# Reading the interface of a ribokinase minibinder

The target is a ribokinase from Ktedonobacterales, possibly a single domain of it.

Target sequence: MSRQPDFLTLGHVTRDVQADGSFTLGGTVTFAAQTAYHLGLAVAVVTCADAEVARLLLEALPGIALQICPSPQTTTFANRYHEGFRTQYLYERAVDIVETDIPWIGVTALALFSLVL

Starting binder: GRKVIKKFDFVIDPDSGEEINQLFVIIELLLRKNPHIKIRVTVEVDGKEYVYDIETFEEARKAYEEVLKILEEAREKGKYLRISVEVEEDEN

Computed backbone of the complex, before any changes:
């Protein structure tokens, strides 16, 4: 890593399962990273995912520093719509992100958790 | 000097509002890094357009509170929000 990030975000990347059985990559961490990156910040992400999703993230988020902790499963959601109501189903859950996964060295005071504060 | 414009557009499902929180954290970070930056947030929902010009932390907080109200109304109606963010800064 040759540049200190301006923004560090932590959270599970998700498989968001579509009605046709395919999935997209989701999760608040993915949104925050893309937004910060496109608005000109140096970005780092910490997440946990299986090998398939890890490879897809590396392809989807070029230019973003990714720390992907191995997990046997990736957090996976499906949304179902019935009579205007959304029900979200959790199919799989990745391992928790733990404190030792956080690369505190080189993070500025303003590059805190996207989910906290 | 020349002006550089960075843009990012996204659509928000009204049942998932954390993206708004993350956007405004990022906006505050941008303002702290460059106090002369100009940010425009445009929210489109249900055929209506709301525009927020942000150059200060106070303007960012006010815009955040207003956008959260828009999100809550959109949630009640089941309407998606389209959000566009433009960041303008001097190159030289």

Every structure and binding outcome described here was computed, and none was measured.

## Helix 1 and its neighbors

Round 1 made three swaps in the binder: K7R, R32S and K33E. K7, on strand 1, grazed target H38 and L39. On helix 1, R32 had no stable partner, while K33 lay against target L41 and formed a salt bridge with target D6. The variant was predicted to bind far less tightly than the incumbent, the best design so far. R7 and S32 contributed little contact, but E33 put a negative charge beside target D6. Trading attraction for repulsion was the likeliest cause.

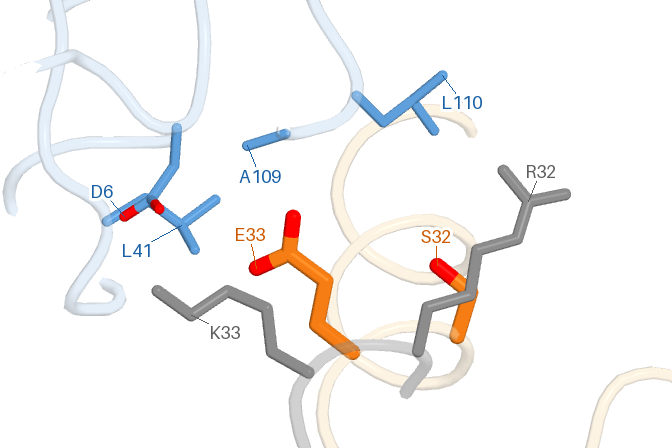
K33E and R32S near target D6, L41, A109 and L110, with old side chains gray, new ones orange and target residues blue. Throughout, dashed lines are the polar contacts of just the one model drawn; the text counts only contacts that most of the models share.

Round 2 combined Q22E, L23Y and L29I, all on helix 1. Q22 rested on target T28, F31 and A32, L23 brushed target F31 and T35, and L29 met target D6, F7 and L41. Carrying these swaps, the binder was greatly impaired in modelled binding. E22 lost target F31, Y23 settled on target T35, and I29 exchanged target D6 for A109. Binder F8 also lost target Q34. A charge on this largely nonpolar patch may have been costly, though no swap was isolated.

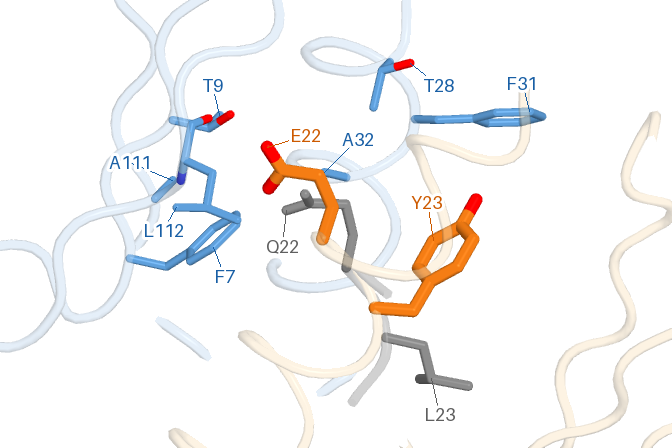
Q22E and L23Y with target T28, F31 and A32.

Round 3 tried F10L, D15T and L29W. F10, on strand 1, touched target F31, and loop residue D15 leaned on target R86 with a backbone hydrogen bond. L29 sat by target D6, F7 and L41. Predicted affinity decreased sharply. L10 lost target F31, T15 only skimmed target R86, and W29 turned toward target T108 and L110, perhaps too bulky for the leucine's place. Any of these disruptions could have mattered.

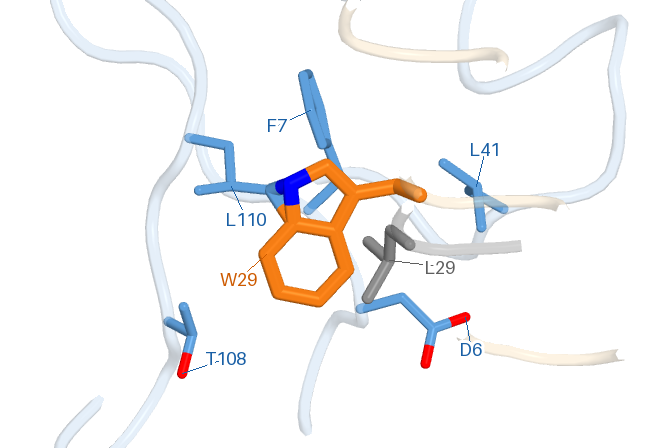
L29W among target D6, F7, L41, T108 and L110.

Round 4 paired I26F with K33I. I26, in the middle of helix 1, nestled among target F7, A32, T35 and A36, and K33 supplied the bridge to target D6. If tested, this variant would be expected to finish far behind the incumbent. The prediction could not place it reliably on the target, so its contacts were unknown. Plausibly the ring overfilled a snug pocket while the charge pair was lost.

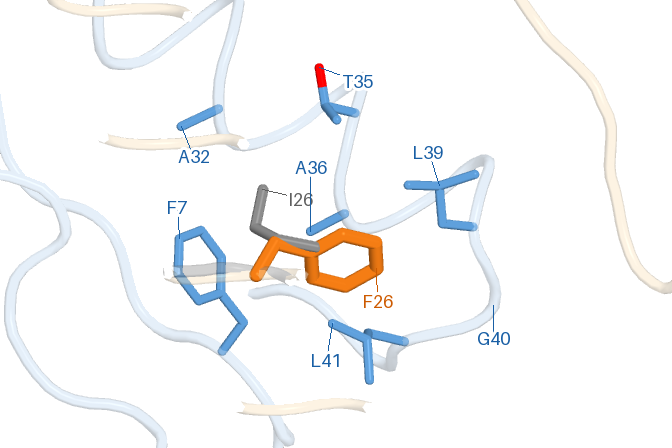
I26F beside target F7, A32, T35 and A36, with the variant laid onto the earlier design's pose.

Round 5 brought I26L, R32Q and K33I, changing the same pocket residue, the unpartnered arginine and the bridging lysine. The variant was predicted to bind much less tightly. L26 lost target A32, Q32 found no partner, and I33 touched target D6 without any charge to offer. Binder V25 gained target L112, but K6, F8 and Q22 each shed a contact. Poorer pocket fit and the missing bridge probably shared the blame.

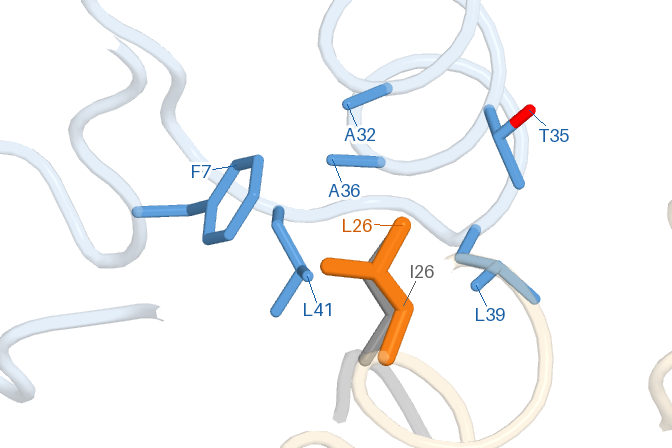
I26L with target F7, A32, T35 and A36.

## The strands and loops

Round 6 introduced F8T, K33H and V85Q. F8, on strand 1, spread across target Q34, T35, H38 and L39. V85, on strand 4, also touched target L39, and K33 paired with target D6. With these swaps, computed binding was severely impaired, and no trustworthy arrangement of the complex emerged. Smaller or more polar side chains presumably covered the target's leucine poorly, and a mostly neutral histidine was unlikely to replace lysine's charge.

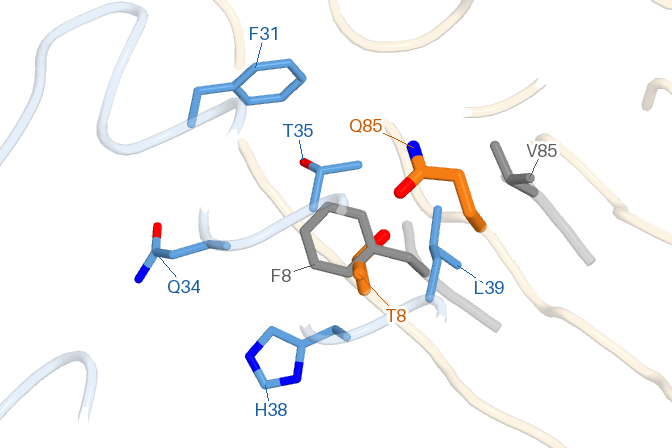
F8T and V85Q near target Q34, T35, H38 and L39.

Round 7 made F8Y, S16D and L29A. F8 covered the target helix from Q34 to L39, loop residue S16 had no lasting contact, and L29 met target D6, F7 and L41. Predicted affinity increased, and this variant became the incumbent with all three swaps. Y8 kept the phenylalanine's contacts, D16 formed a salt bridge with target R86, and A29 only grazed target F7 and L41. The new charge pair was an appealing explanation, although relief of crowding at position 29 could also have helped.

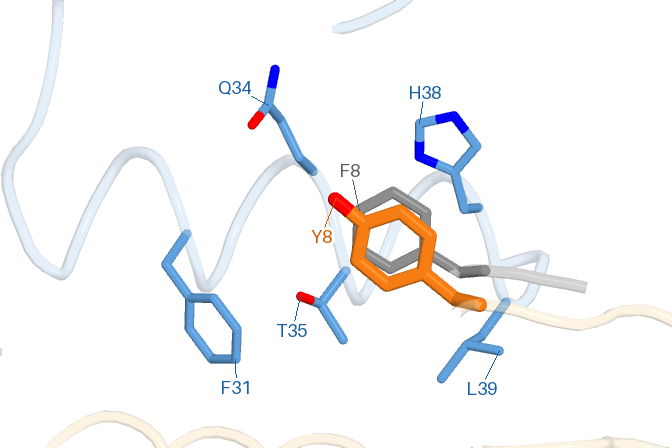
F8Y against target Q34, T35, H38 and L39.

Round 8 tried D15Q and V87M. In the new incumbent, D15 only brushed target R86, while V87, on strand 4, touched target L39. In a test, the variant would be expected to come out level, so the incumbent stayed. Q15 lay more fully against target R86, and M87 kept the leucine contact. Position 15 apparently needed no negative charge here, perhaps because binder D16 supplied one nearby.

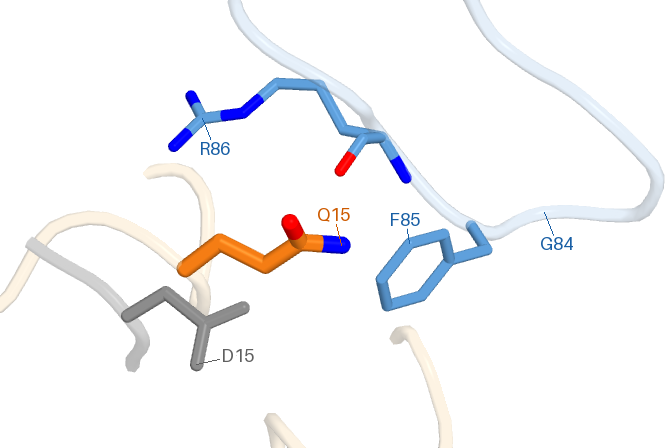
D15Q beside target G84, F85 and R86.

Round 9 joined two loop swaps, D15H and Y80W. D15 had its faint contact with target R86, and Y80 had no consistent partner. The variant was predicted to bind more tightly and took over as the incumbent. H15 rested on target R86 and hydrogen-bonded to the backbone of target G84. W80 reached target Y81, which binder D13 also touched and hydrogen-bonded. The larger rings seemed to extend the interface, though their separate effects were unresolved.

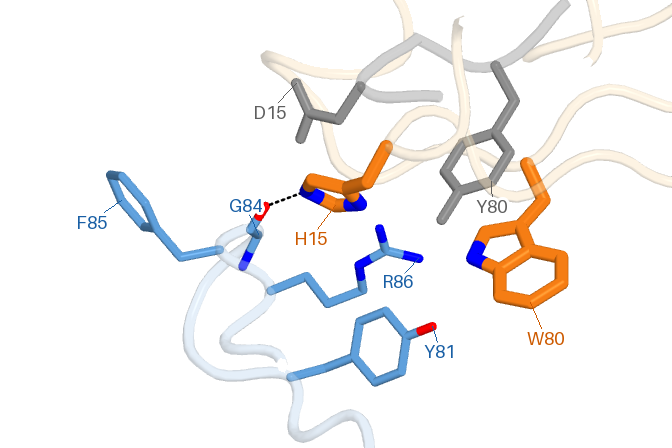
D15H and Y80W with target Y81, G84, F85 and R86.

## The helix face at target T28 and F31

Round 10 applied H15N and Q22A. H15 engaged target G84 and R86, and Q22 now touched target T28, F31, A32 and F113. Carrying both swaps, the binder was essentially unchanged in predicted binding, and the incumbent remained. N15 kept target R86 but lost the hydrogen bond, while A22 retained only target F31. The contacts did not explain this tolerance, which cautioned against crediting round 9 to the histidine's hydrogen bond.

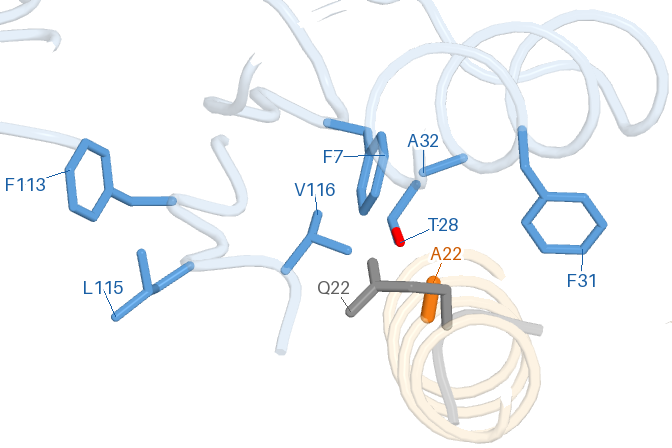
Q22A near target T28, F31, A32 and F113.

Round 11 combined E19V and I26L on helix 1. E19 lay against target F31, and I26 filled its pocket among target F7, A32, T35 and A36. Modelled affinity decreased. V19 kept target F31, but L26 lost target A32, as in round 5. Because K33 was intact this time, suspicion fell more firmly on leucine's shape: it branches farther from the backbone than isoleucine. A cost from V19 remained possible.

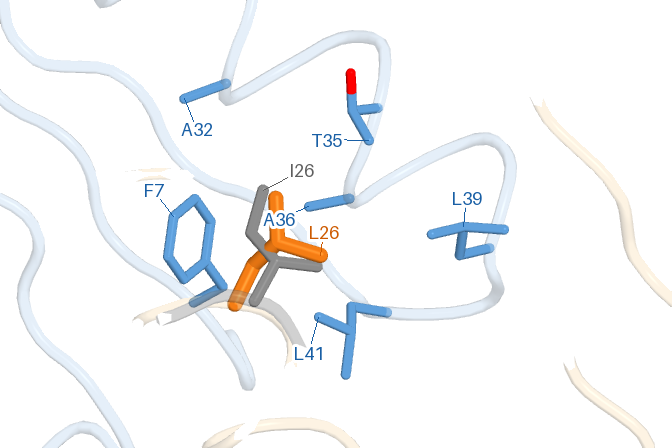
I26L among target F7, A32, T35 and A36.

Round 12 made E18L and E19R, where the helix's two glutamates touched target T28 and F31 respectively. If tested, this variant would be expected to match the incumbent, and it was not adopted. L18 made only glancing contact with target T28, while R19 still lay on target F31. Tolerance of a charge reversal suggested that position 19 contributed mainly through the hydrocarbon part of its side chain.

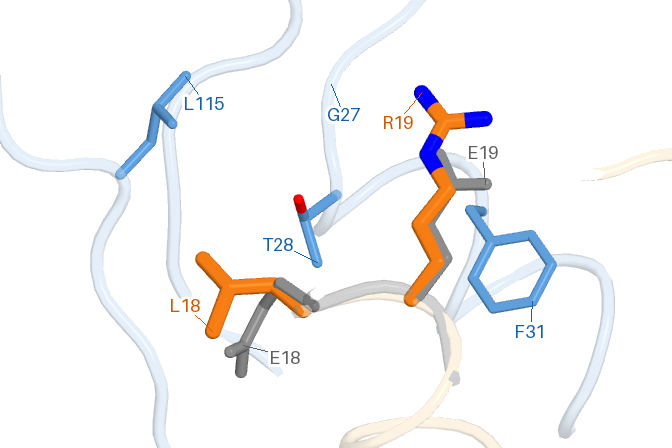
E19R and E18L beside target T28 and F31.

## Strand 1 and helix 1

Round 13 tried K6R and E18M. K6, on strand 1, touched target L39 and G40, and E18 met target T28. The variant was predicted to bind as well as the incumbent, which stayed. R6 preserved both contacts, as suited a similarly long, positive side chain. M18 drew back from target T28, evidently at little cost.

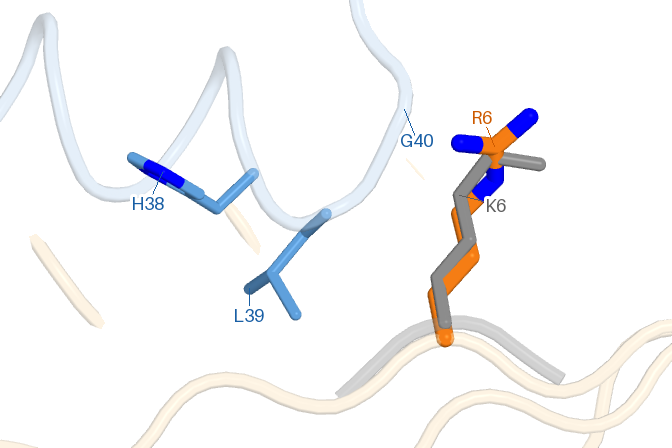
K6R with target H38, L39 and G40.

Round 14 put K6H and E18D at the same two sites, beside target L39 and G40 and target T28. With these swaps, computed binding was about unchanged, and neither was kept. H6 and D18 retained their predecessors' partners, and binder V25 gained target L112. Neither swapped position appeared to need a long side chain.

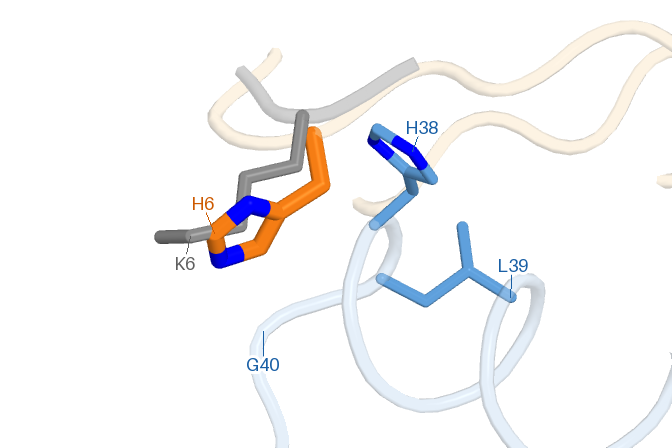
K6H near target H38, L39 and G40.

Round 15 paired K6E with V25T. K6 lay by target L39 and G40, and V25, on helix 1, skimmed target F7 and A111. Predicted affinity was maintained, leaving the incumbent in place. E6 kept the lysine's contacts, and T25 touched target L112. Binder H15 gained a backbone hydrogen bond to target R86, while Y8 lost target Q34. Charge seemed unimportant at position 6, probably because its partners were uncharged.

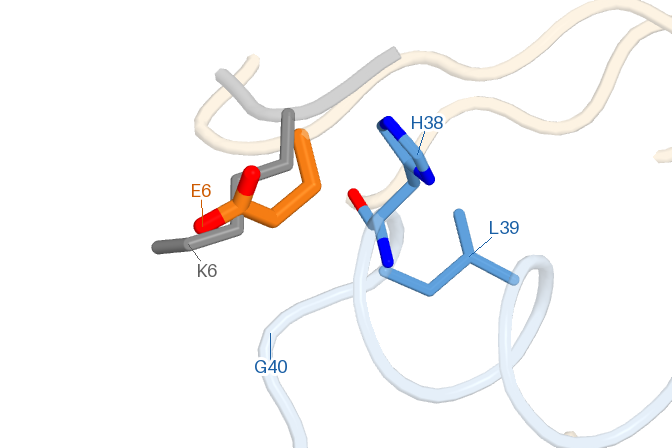
K6E beside target H38, L39 and G40.

Round 16 brought K7Y, Q22H and R32F. K7 grazed target L39, Q22 touched target T28, F31, A32 and F113, and R32 brushed target L110. In a test, the variant would be expected to fall behind the incumbent. Y7 made only faint contacts, F32 had no stable partner, and H22 exchanged target F113 for L112. The contacts offered no clear cause, though a ring may have fitted poorly at position 22, where alanine had been tolerated.

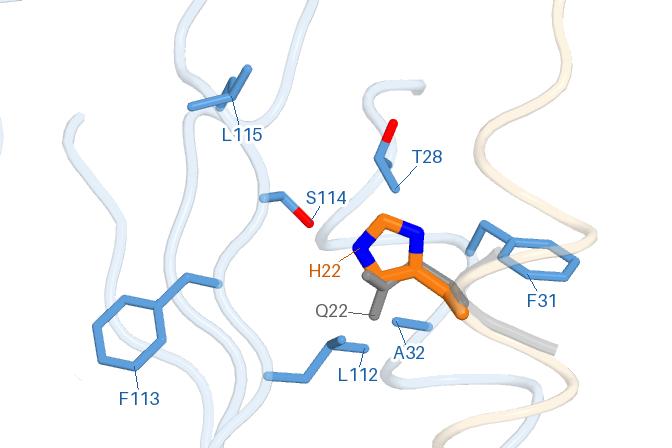
Q22H among target T28, F31, A32, L112 and F113.

## The whole interface

The best design came from round 9 and carried F8Y, D15H, S16D, L29A and Y80W. It was predicted to bind better than the starting binder, with a confidently modelled interface.

Final binder: GRKVIKKYDFVIDPHDGEEINQLFVIIEALLRKNPHIKIRVTVEVDGKEYVYDIETFEEARKAYEEVLKILEEAREKGKWLRISVEVEEDEN

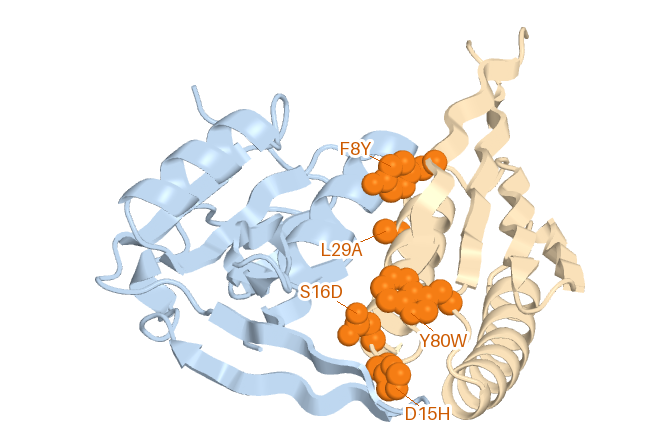
The final complex, with the target pale blue, the binder pale orange and side chains that differ from the start as orange spheres.

Most swaps came in groups, so the lessons for single positions are inferences. The predictions favored a nonpolar center: isoleucine at binder position 26 among target F7, A32, T35 and A36, and an aromatic ring at position 8 along the target helix. Binder F10 and I12 covered target F31, while L30, V85 and V87 gathered around target L39. Methionine also served at 87.

Around that center, the predictions favored complementary charges, with binder K33 facing target D6, and binder D13 and D16 facing target R86. They also favored the design with alanine at 29, histidine at 15 and tryptophan at 80 reaching target Y81, although asparagine was tolerated at 15. Binder positions 6 and 18 accepted varied side chains, and 19 accepted either charge.

The swaps to avoid, judging by the variants predicted to bind worse, were any replacement of K33, leucine or phenylalanine at 26, glutamate or histidine at 22, isoleucine or tryptophan at 29, and loss of the ring at 8 or 10.